How does a helical protein grip the face of a β-sheet? On S-adenosylmethionine decarboxylase proenzyme from Candidatus Methanosuratincola, the site mixes greasy valines and aromatic rings with histidines, threonines and backbone groups that can form hydrogen bonds.

The target sequence is: MKELGRHFIFELFGCDPKALDDIQGIEEAMERGALESGLTILGRVFHRFSPQGVTGVLVVAESHVSIHTWPELGYAALDVFTCGKNTDPMKVFSRIAELLKPASNSVVEMKRGVLCAGEVGK

The starting design, a 78-residue minibinder, is: GEELKEAALEDMLDMFLDVAEAFLGHGDVSDKELKKFTKRFVKLFVKVYRNDPDYPDLADIDEDELTDFFLDEARALR

Structure prediction before any mutation:
Amino acid sequence: MKELGRHFIFELFGCDPKALDDIQGIEEAMERGALESGLTILGRVFHRFSPQGVTGVLVVAESHVSIHTWPELGYAALDVFTCGKNTDPMKVFSRIAELLKPASNSVVEMKRGVLCAGEVGK
Amino acid sequence: GEELKEAALEDMLDMFLDVAEAFLGHGDVSDKELKKFTKRFVKLFVKVYRNDPDYPDLADIDEDELTDFFLDEARALR
């Protein structure tokens, strides 16, 4: 395998409902966390649902970062996909957690060799 | 070539569908909301790849056709 992709799935529980609906704050926290993680941001799409809740995606080099929030549940799901070996996805989580103030969280890391391997076209 | 373009489009679709599945989990998401999000997502992807020297064949992508394709695939998740 030429390079392994890393997929971090963060679940954030007991978050501040107002912060979970703050699309501008969420976008700013994600972008700052991504930059501090060593990710190169290529673009972004953020959407706020009626009556509440946010979905956001940052497209980064060869991967992406996404967040989905449910203020009515106090819950957010944050996904960080990266192929970079000099990245620190925990910094995306840290900035989001600073905003959302979760009471608890969980994280799972999956290794995704197929997404970043130079052998995909073989 | 056509094989590289097809593989890149499949990767884009996979990423979109992962996001769309969670997007649709926000309760009663209207078809209009889904279409708006899909259009913005496709526009972002086209912008990112239009000038990428590794994917020259993607510069010719019709945004409206790609949006319709992605949207049809997302509707199948409902």

All structures and outcomes here are computed, so each verdict comes from a prediction, not an experiment. Each variant is made from the current lead, initially the starting design. Mutated positions always belong to the binder, and the residues they touch to the target.

Problem: G25 grazes target W70, H26 rests on F49 and W70, and L44 covers G43, R44, V45 and V59. Claim: G25A+H26R+L44V makes a better binder. Agree or disagree?

Solution: Disagree; predicted binding is about equal, so the lead stays. R26 adds hydrogen bonds to the backbone of target V54 and T69, but A25 makes no steady contact, V44 loses R44 and V59, and binder E33 loses its bond to H47. Gains and losses may cancel.

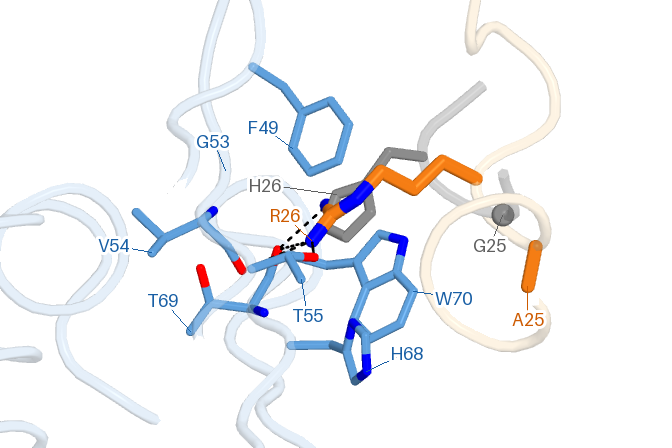
H26R and G25A near target F49, V54, T69 and W70, with old side chains gray, new ones orange and target residues blue. The close-ups each come from a single predicted structure, whose polar contacts are dashed; only those that persist from model to model count as bonds in the text.

Problem: M15 lies against target H64, and V48 against L42. Does M15I+V48I improve affinity?

Solution: Yes, predicted affinity improves, making this the current lead. I15 keeps H64, while I48 reaches both L42 and V59, although binder F45 loses V59. The extra carbon at 48 may fill this greasy patch better, but neither mutation is tested alone.

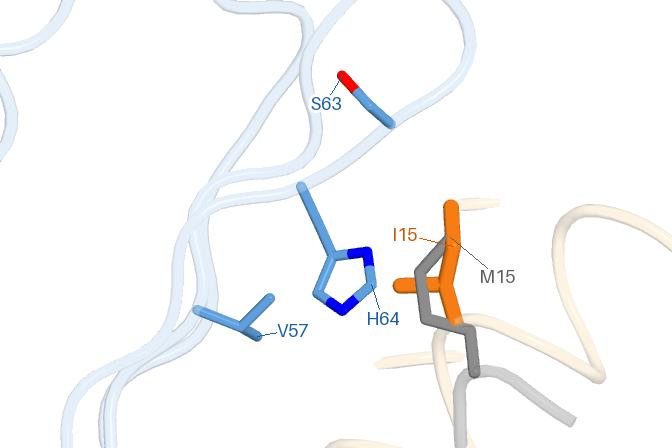
M15I beside target V57, S63 and H64.

Problem: F37, in the second helix, sits on target V45, H47 and T55. What's the verdict on F37I?

Solution: Unfavourable, with far weaker predicted binding. No reliable bound arrangement emerges, suggesting that compact, branched isoleucine cannot replace a broad ring spanning neighbouring strands.

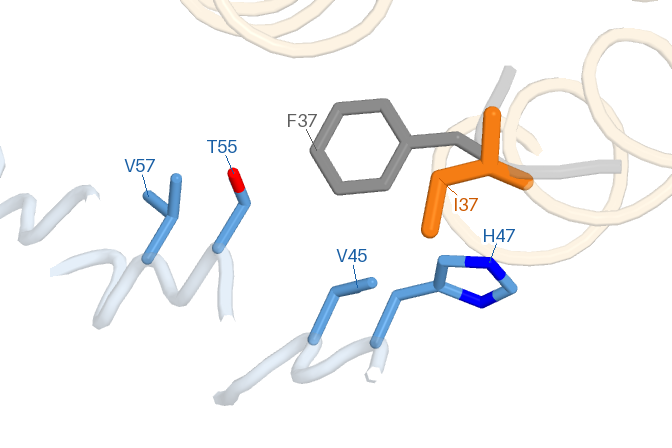
F37I beside target V45, H47 and T55.

Problem: M12 brushes target V59, and L44 covers G43, R44, V45 and V59. Claim: M12L+L44W beats the current lead. Agree or disagree?

Solution: Disagree; it is predicted to bind far worse, and its placement is uncertain. Tryptophan may be too bulky so near the sheet, though M12L could contribute.

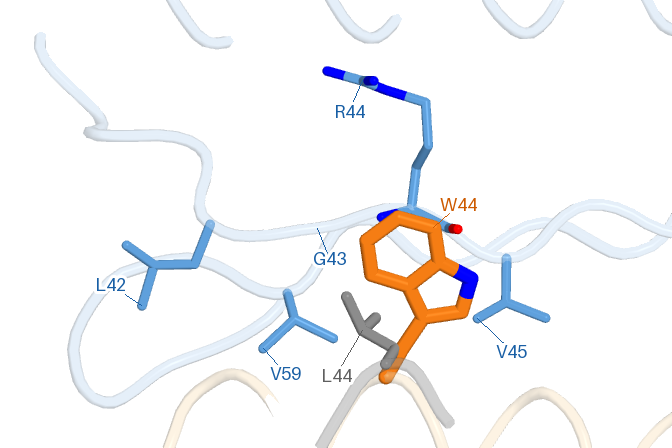
L44W among target G43, R44, V45 and V59.

Problem: V29, in the binder's loop, touches target F49, and I48 touches L42 and V59. Does V29I+I48F improve affinity?

Solution: No, predicted affinity drops sharply, leaving no trustworthy complex to inspect. Both mutations enlarge side chains already in contact, so either might cause crowding.

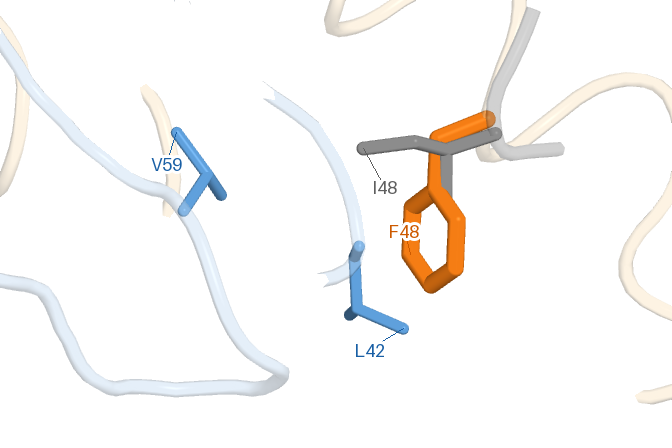
I48F beside target L42 and V59.

Problem: A22, in the first helix, rests against target H68. What's the verdict on A22G?

Solution: Favourable: modelled binding improves, and G22 joins the lead. Glycine only skims H68 and W70, so the contacts do not explain the gain. Perhaps removing the methyl lets the helix settle more comfortably.

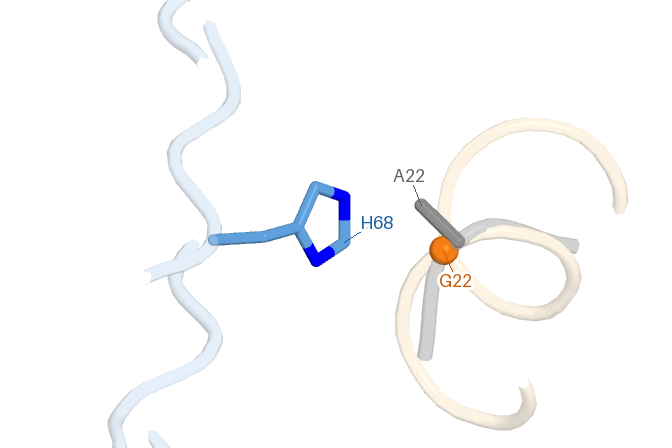
A22G beside target H68.

Problem: A20 has no steady partner, F23 touches target H47, F49 and T55, and H26 touches F49 and W70 while hydrogen-bonding to T55. Claim: A20I+F23M+H26R binds better. Agree or disagree?

Solution: Agree, it is predicted to bind better, and all three mutations carry forward. I20 stays off the target, M23 keeps F49 and T55, and binder F41 gains V59. R26 retains histidine's partners, adding G53 and bonds to the V54 and T69 backbone. Arginine's reach and hydrogen-bond donors plausibly help, though its share is not isolated.

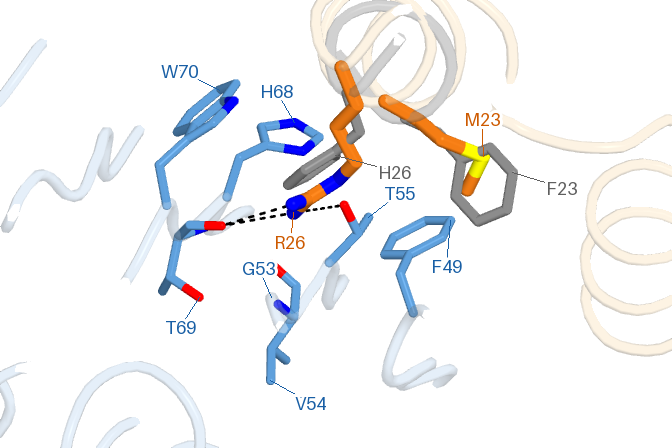
H26R and F23M near target F49, V54, T55, T69 and W70.

Problem: R26 bonds to target V54, T55 and T69, while L44 covers the patch around V45. Does R26E+L44S improve affinity?

Solution: No, computed affinity falls steeply. E26 touches W70 and Y75 without arginine's bonds, and S44 trades its packing for a backbone bond to target R44. Losing donors at one position and greasy surface at the other probably outweighs new contacts elsewhere.

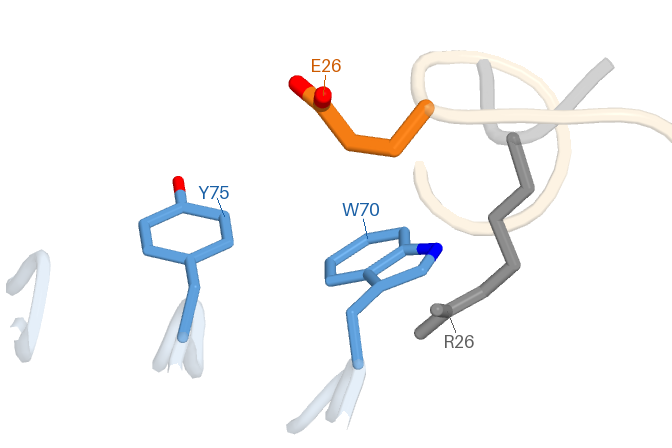
R26E near target W70 and Y75, with the old binder laid onto the new pose.

Problem: R40 leans on target V45 and bonds to the backbone of F46. What's the verdict on R40L?

Solution: Neutral. Predicted binding is about the same, and the lead keeps R40. Leucine holds V45 without the hydrogen bond, suggesting that this bond adds little.

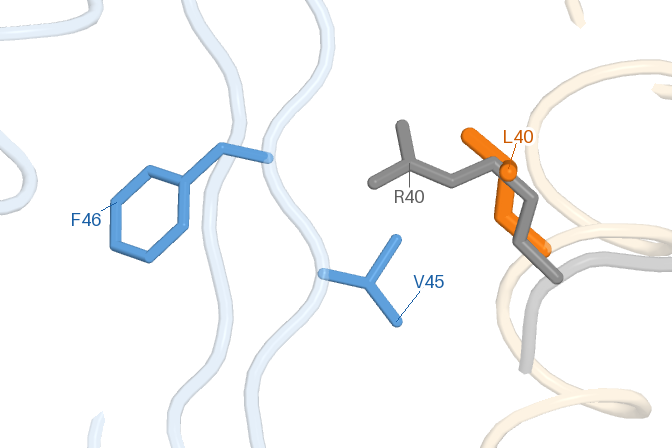
R40L beside target V45 and F46.

Problem: Besides its hydrogen bonds, R26 lies against target F49, G53 and W70. Claim: R26S beats the current lead. Agree or disagree?

Solution: Disagree; modelled binding is far worse. Serine keeps only W70, and binder F41 loses V59. This single mutation shows that arginine matters here, probably because a short side chain cannot reach the same acceptors.

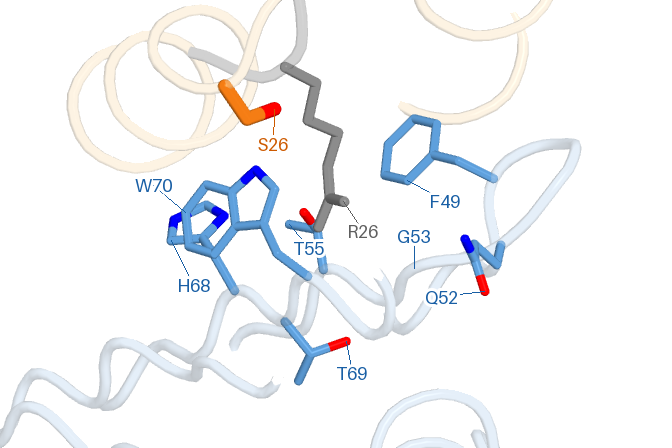
R26S near target F49, T55, T69 and W70.

Problem: G22 skims target H68 and W70, while V29 and E33 both touch F49. Does G22A+V29Q+E33Y improve affinity?

Solution: No, predicted affinity drops greatly, and the binder cannot be placed with confidence. Restoring alanine undoes an earlier gain, while polar glutamine and bulky tyrosine may disturb the fit around F49. The effects cannot be separated.

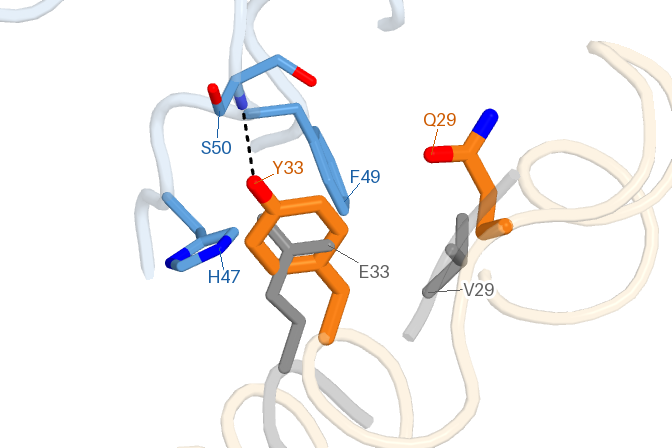
E33Y and V29Q near target H47, F49 and S50.

Problem: R26 bonds to target V54, T55 and T69, R40 bonds to F46, and I48 touches L42 and V59. What's the verdict on R26I+R40L+I48V?

Solution: Unfavourable, with much weaker computed binding. I26 retains only W70, L40 only V45, and V48 only L42. Since R40L alone is neutral, suspicion falls on the lost bonds at 26 and shorter reach at 48.

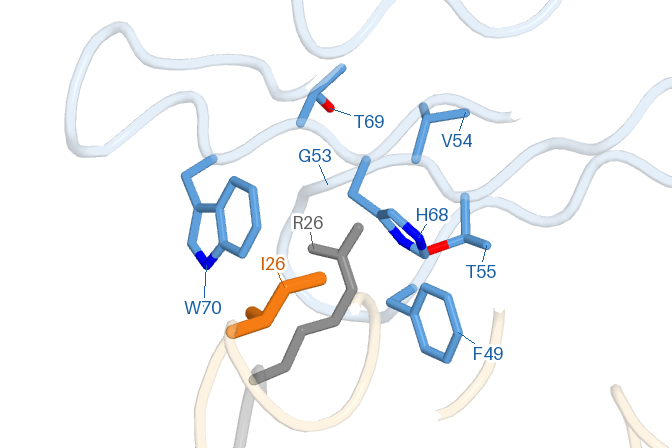
R26I near target F49, V54, T55, T69 and W70.

Problem: D18 bonds to target H64 and touches F81, V19 meets V57, and F37 covers V45 and T55. Claim: D18K+V19M+F37I binds better. Agree or disagree?

Solution: Disagree; it is predicted to bind far worse. K18 loses the bond, M19 adds T55, I37 shifts to H47, and binder F41 loses V57 and V59. F37I is damaging alone and may be explanation enough.

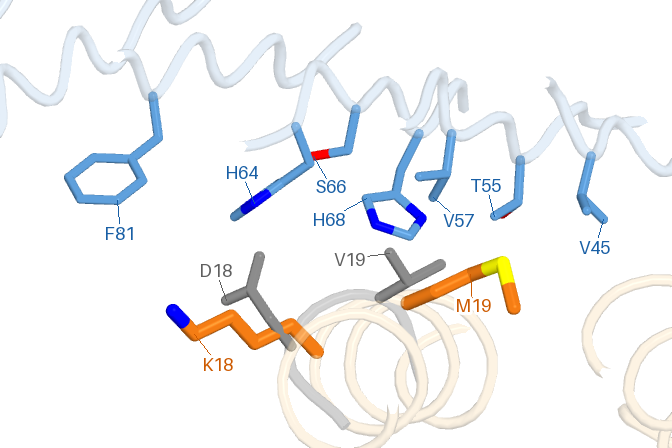
V19M and D18K near target T55, V57, H64 and F81.

Problem: D18 bonds to target H64, K36 grazes H47, and F41 spans V45, V57 and V59. Does D18N+K36R+F41H improve affinity?

Solution: No, expected affinity falls sharply. N18 loses the bond, R36 has no steady partner, and H41 merely brushes V45 and V57. A polar ring probably suits these valines poorly, and the lost bond may also cost something.

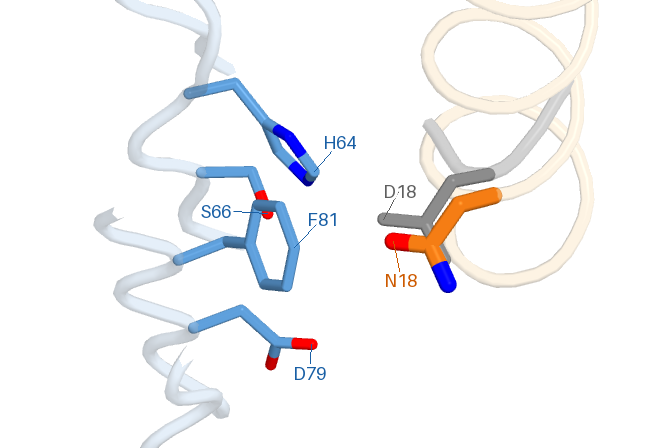
D18N near target H64, S66, D79 and F81.

Problem: D11 grazes target A117, E33 touches F49, and L44 covers G43, R44, V45 and V59. What's the verdict on D11R+E33D+L44V?

Solution: Favourable: predicted binding improves, and this variant becomes the current lead. R11 bonds to the backbone of V60 and A61, and D33 bonds to H47 while keeping F49. V44 retains only G43 and V45, so the new bonds seem the likelier source of the gain.

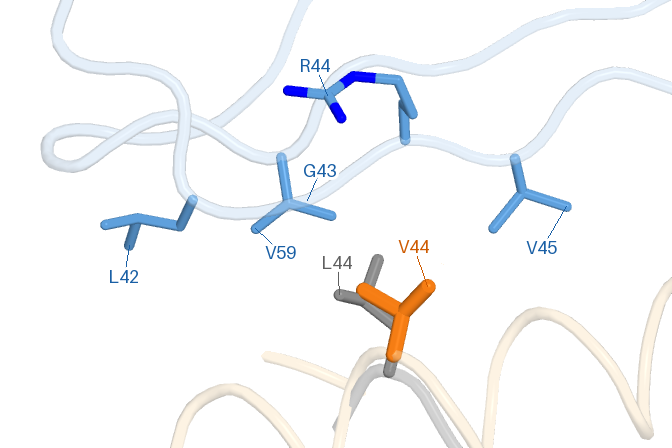
L44V among target G43, R44, V45 and V59.

Problem: F16, in the first helix, makes no lasting target contact. Claim: F16L binds better. Agree or disagree?

Solution: Disagree; the prediction is about equal, and F16 stays. Binder F37 gains target H47, but leucine itself remains off the interface, which likely explains the tie.

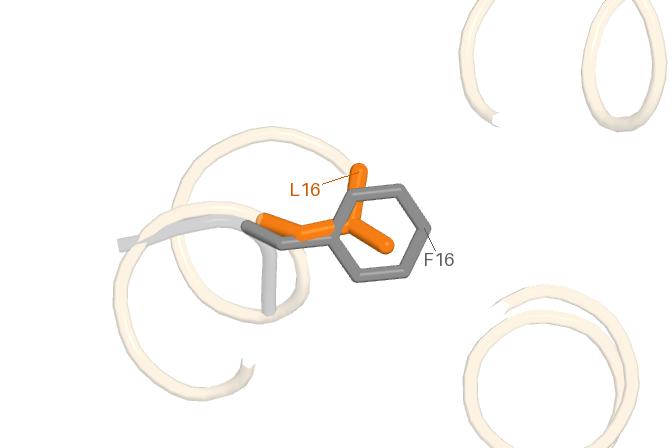
F16L, with no target residue close enough to draw.

Problem: F16, K35 and N51 all lack steady target partners. Does F16L+K35R+N51S improve affinity?

Solution: No, modelled affinity is steady, and the lead stands. Binder F37 again gains H47, but none of the new side chains engages the target, so they probably matter little to binding.

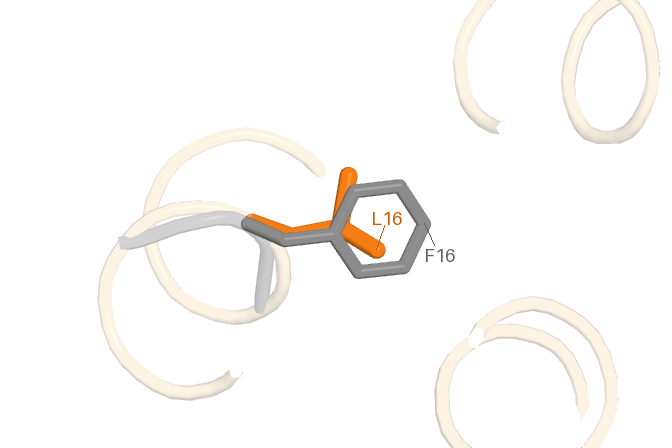
The F16L mutation, with no target residue within drawing range.

Problem: K36 now rests against target H47. What's the verdict on K36E?

Solution: Neutral. Computed binding is essentially unchanged, so K36 remains. Glutamate also touches H47, suggesting that this contact is indifferent to the sign of the charge.

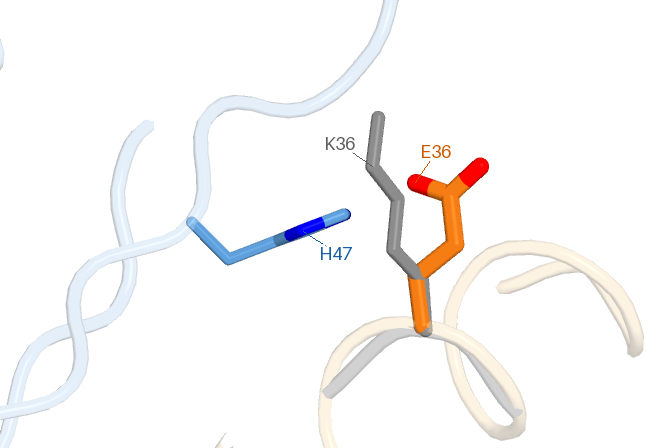
K36E beside target H47.

Problem: R26 lies against target F49 and W70, bonding to T55 and the T69 backbone. Claim: R26M beats the current lead. Agree or disagree?

Solution: Disagree; it is predicted to bind worse. Methionine touches F49, H68 and W70 but forms no hydrogen bonds, and binder V29 loses F49. A long nonpolar chain seems to replace arginine's packing but not its polar tip.

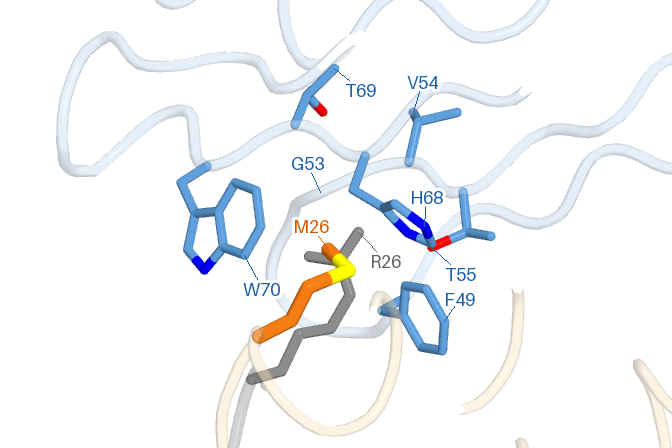
R26M near target F49, T55, H68, T69 and W70.

The best design overall carries D11R+M15I+A20I+A22G+F23M+H26R+E33D+L44V+V48I and is predicted to bind far better than the start, with a confidently modelled interface.

Its sequence is: GEELKEAALERMLDIFLDVIEGMLGRGDVSDKDLKKFTKRFVKVFVKIYRNDPDYPDLADIDEDELTDFFLDEARALR

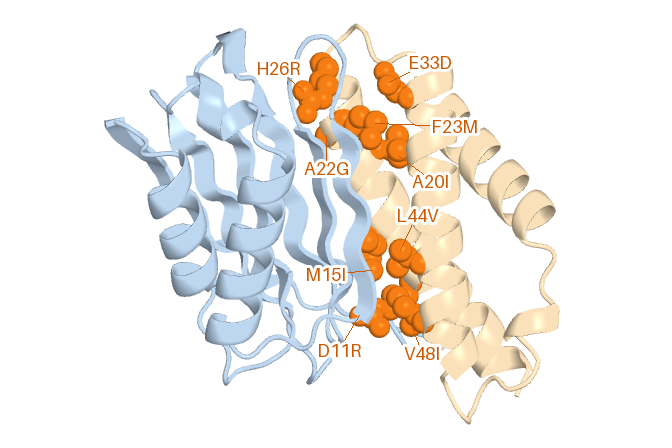
The final complex, with the target pale blue, the binder pale orange and side chains that differ from the start as orange spheres.

The predictions favour a binder with a hydrophobic middle and hydrogen bonds around it. The clearest preferences, each supported by a single mutation, are glycine at 22 facing target H68, phenylalanine at 37 over V45, and arginine at 26, which lies against F49 and W70 while bonding to T55 and T69. Evidence from combined mutations also favours binder F41 and I48 on the target's greasy strands, a modest aliphatic residue at 44, I15 and M23 for packing, and R11, D18 and D33 for bonds to the V60 and A61 backbone, H64 and H47 respectively. Binder positions 16, 35, 36, 40 and 51 tolerate the replacements tried.

The predictions argue against a short, acidic or nonpolar residue at 26 and against isoleucine at 37. With less certainty, they also discourage large aromatics at 44 or 48 and polar side chains at 41 or 44.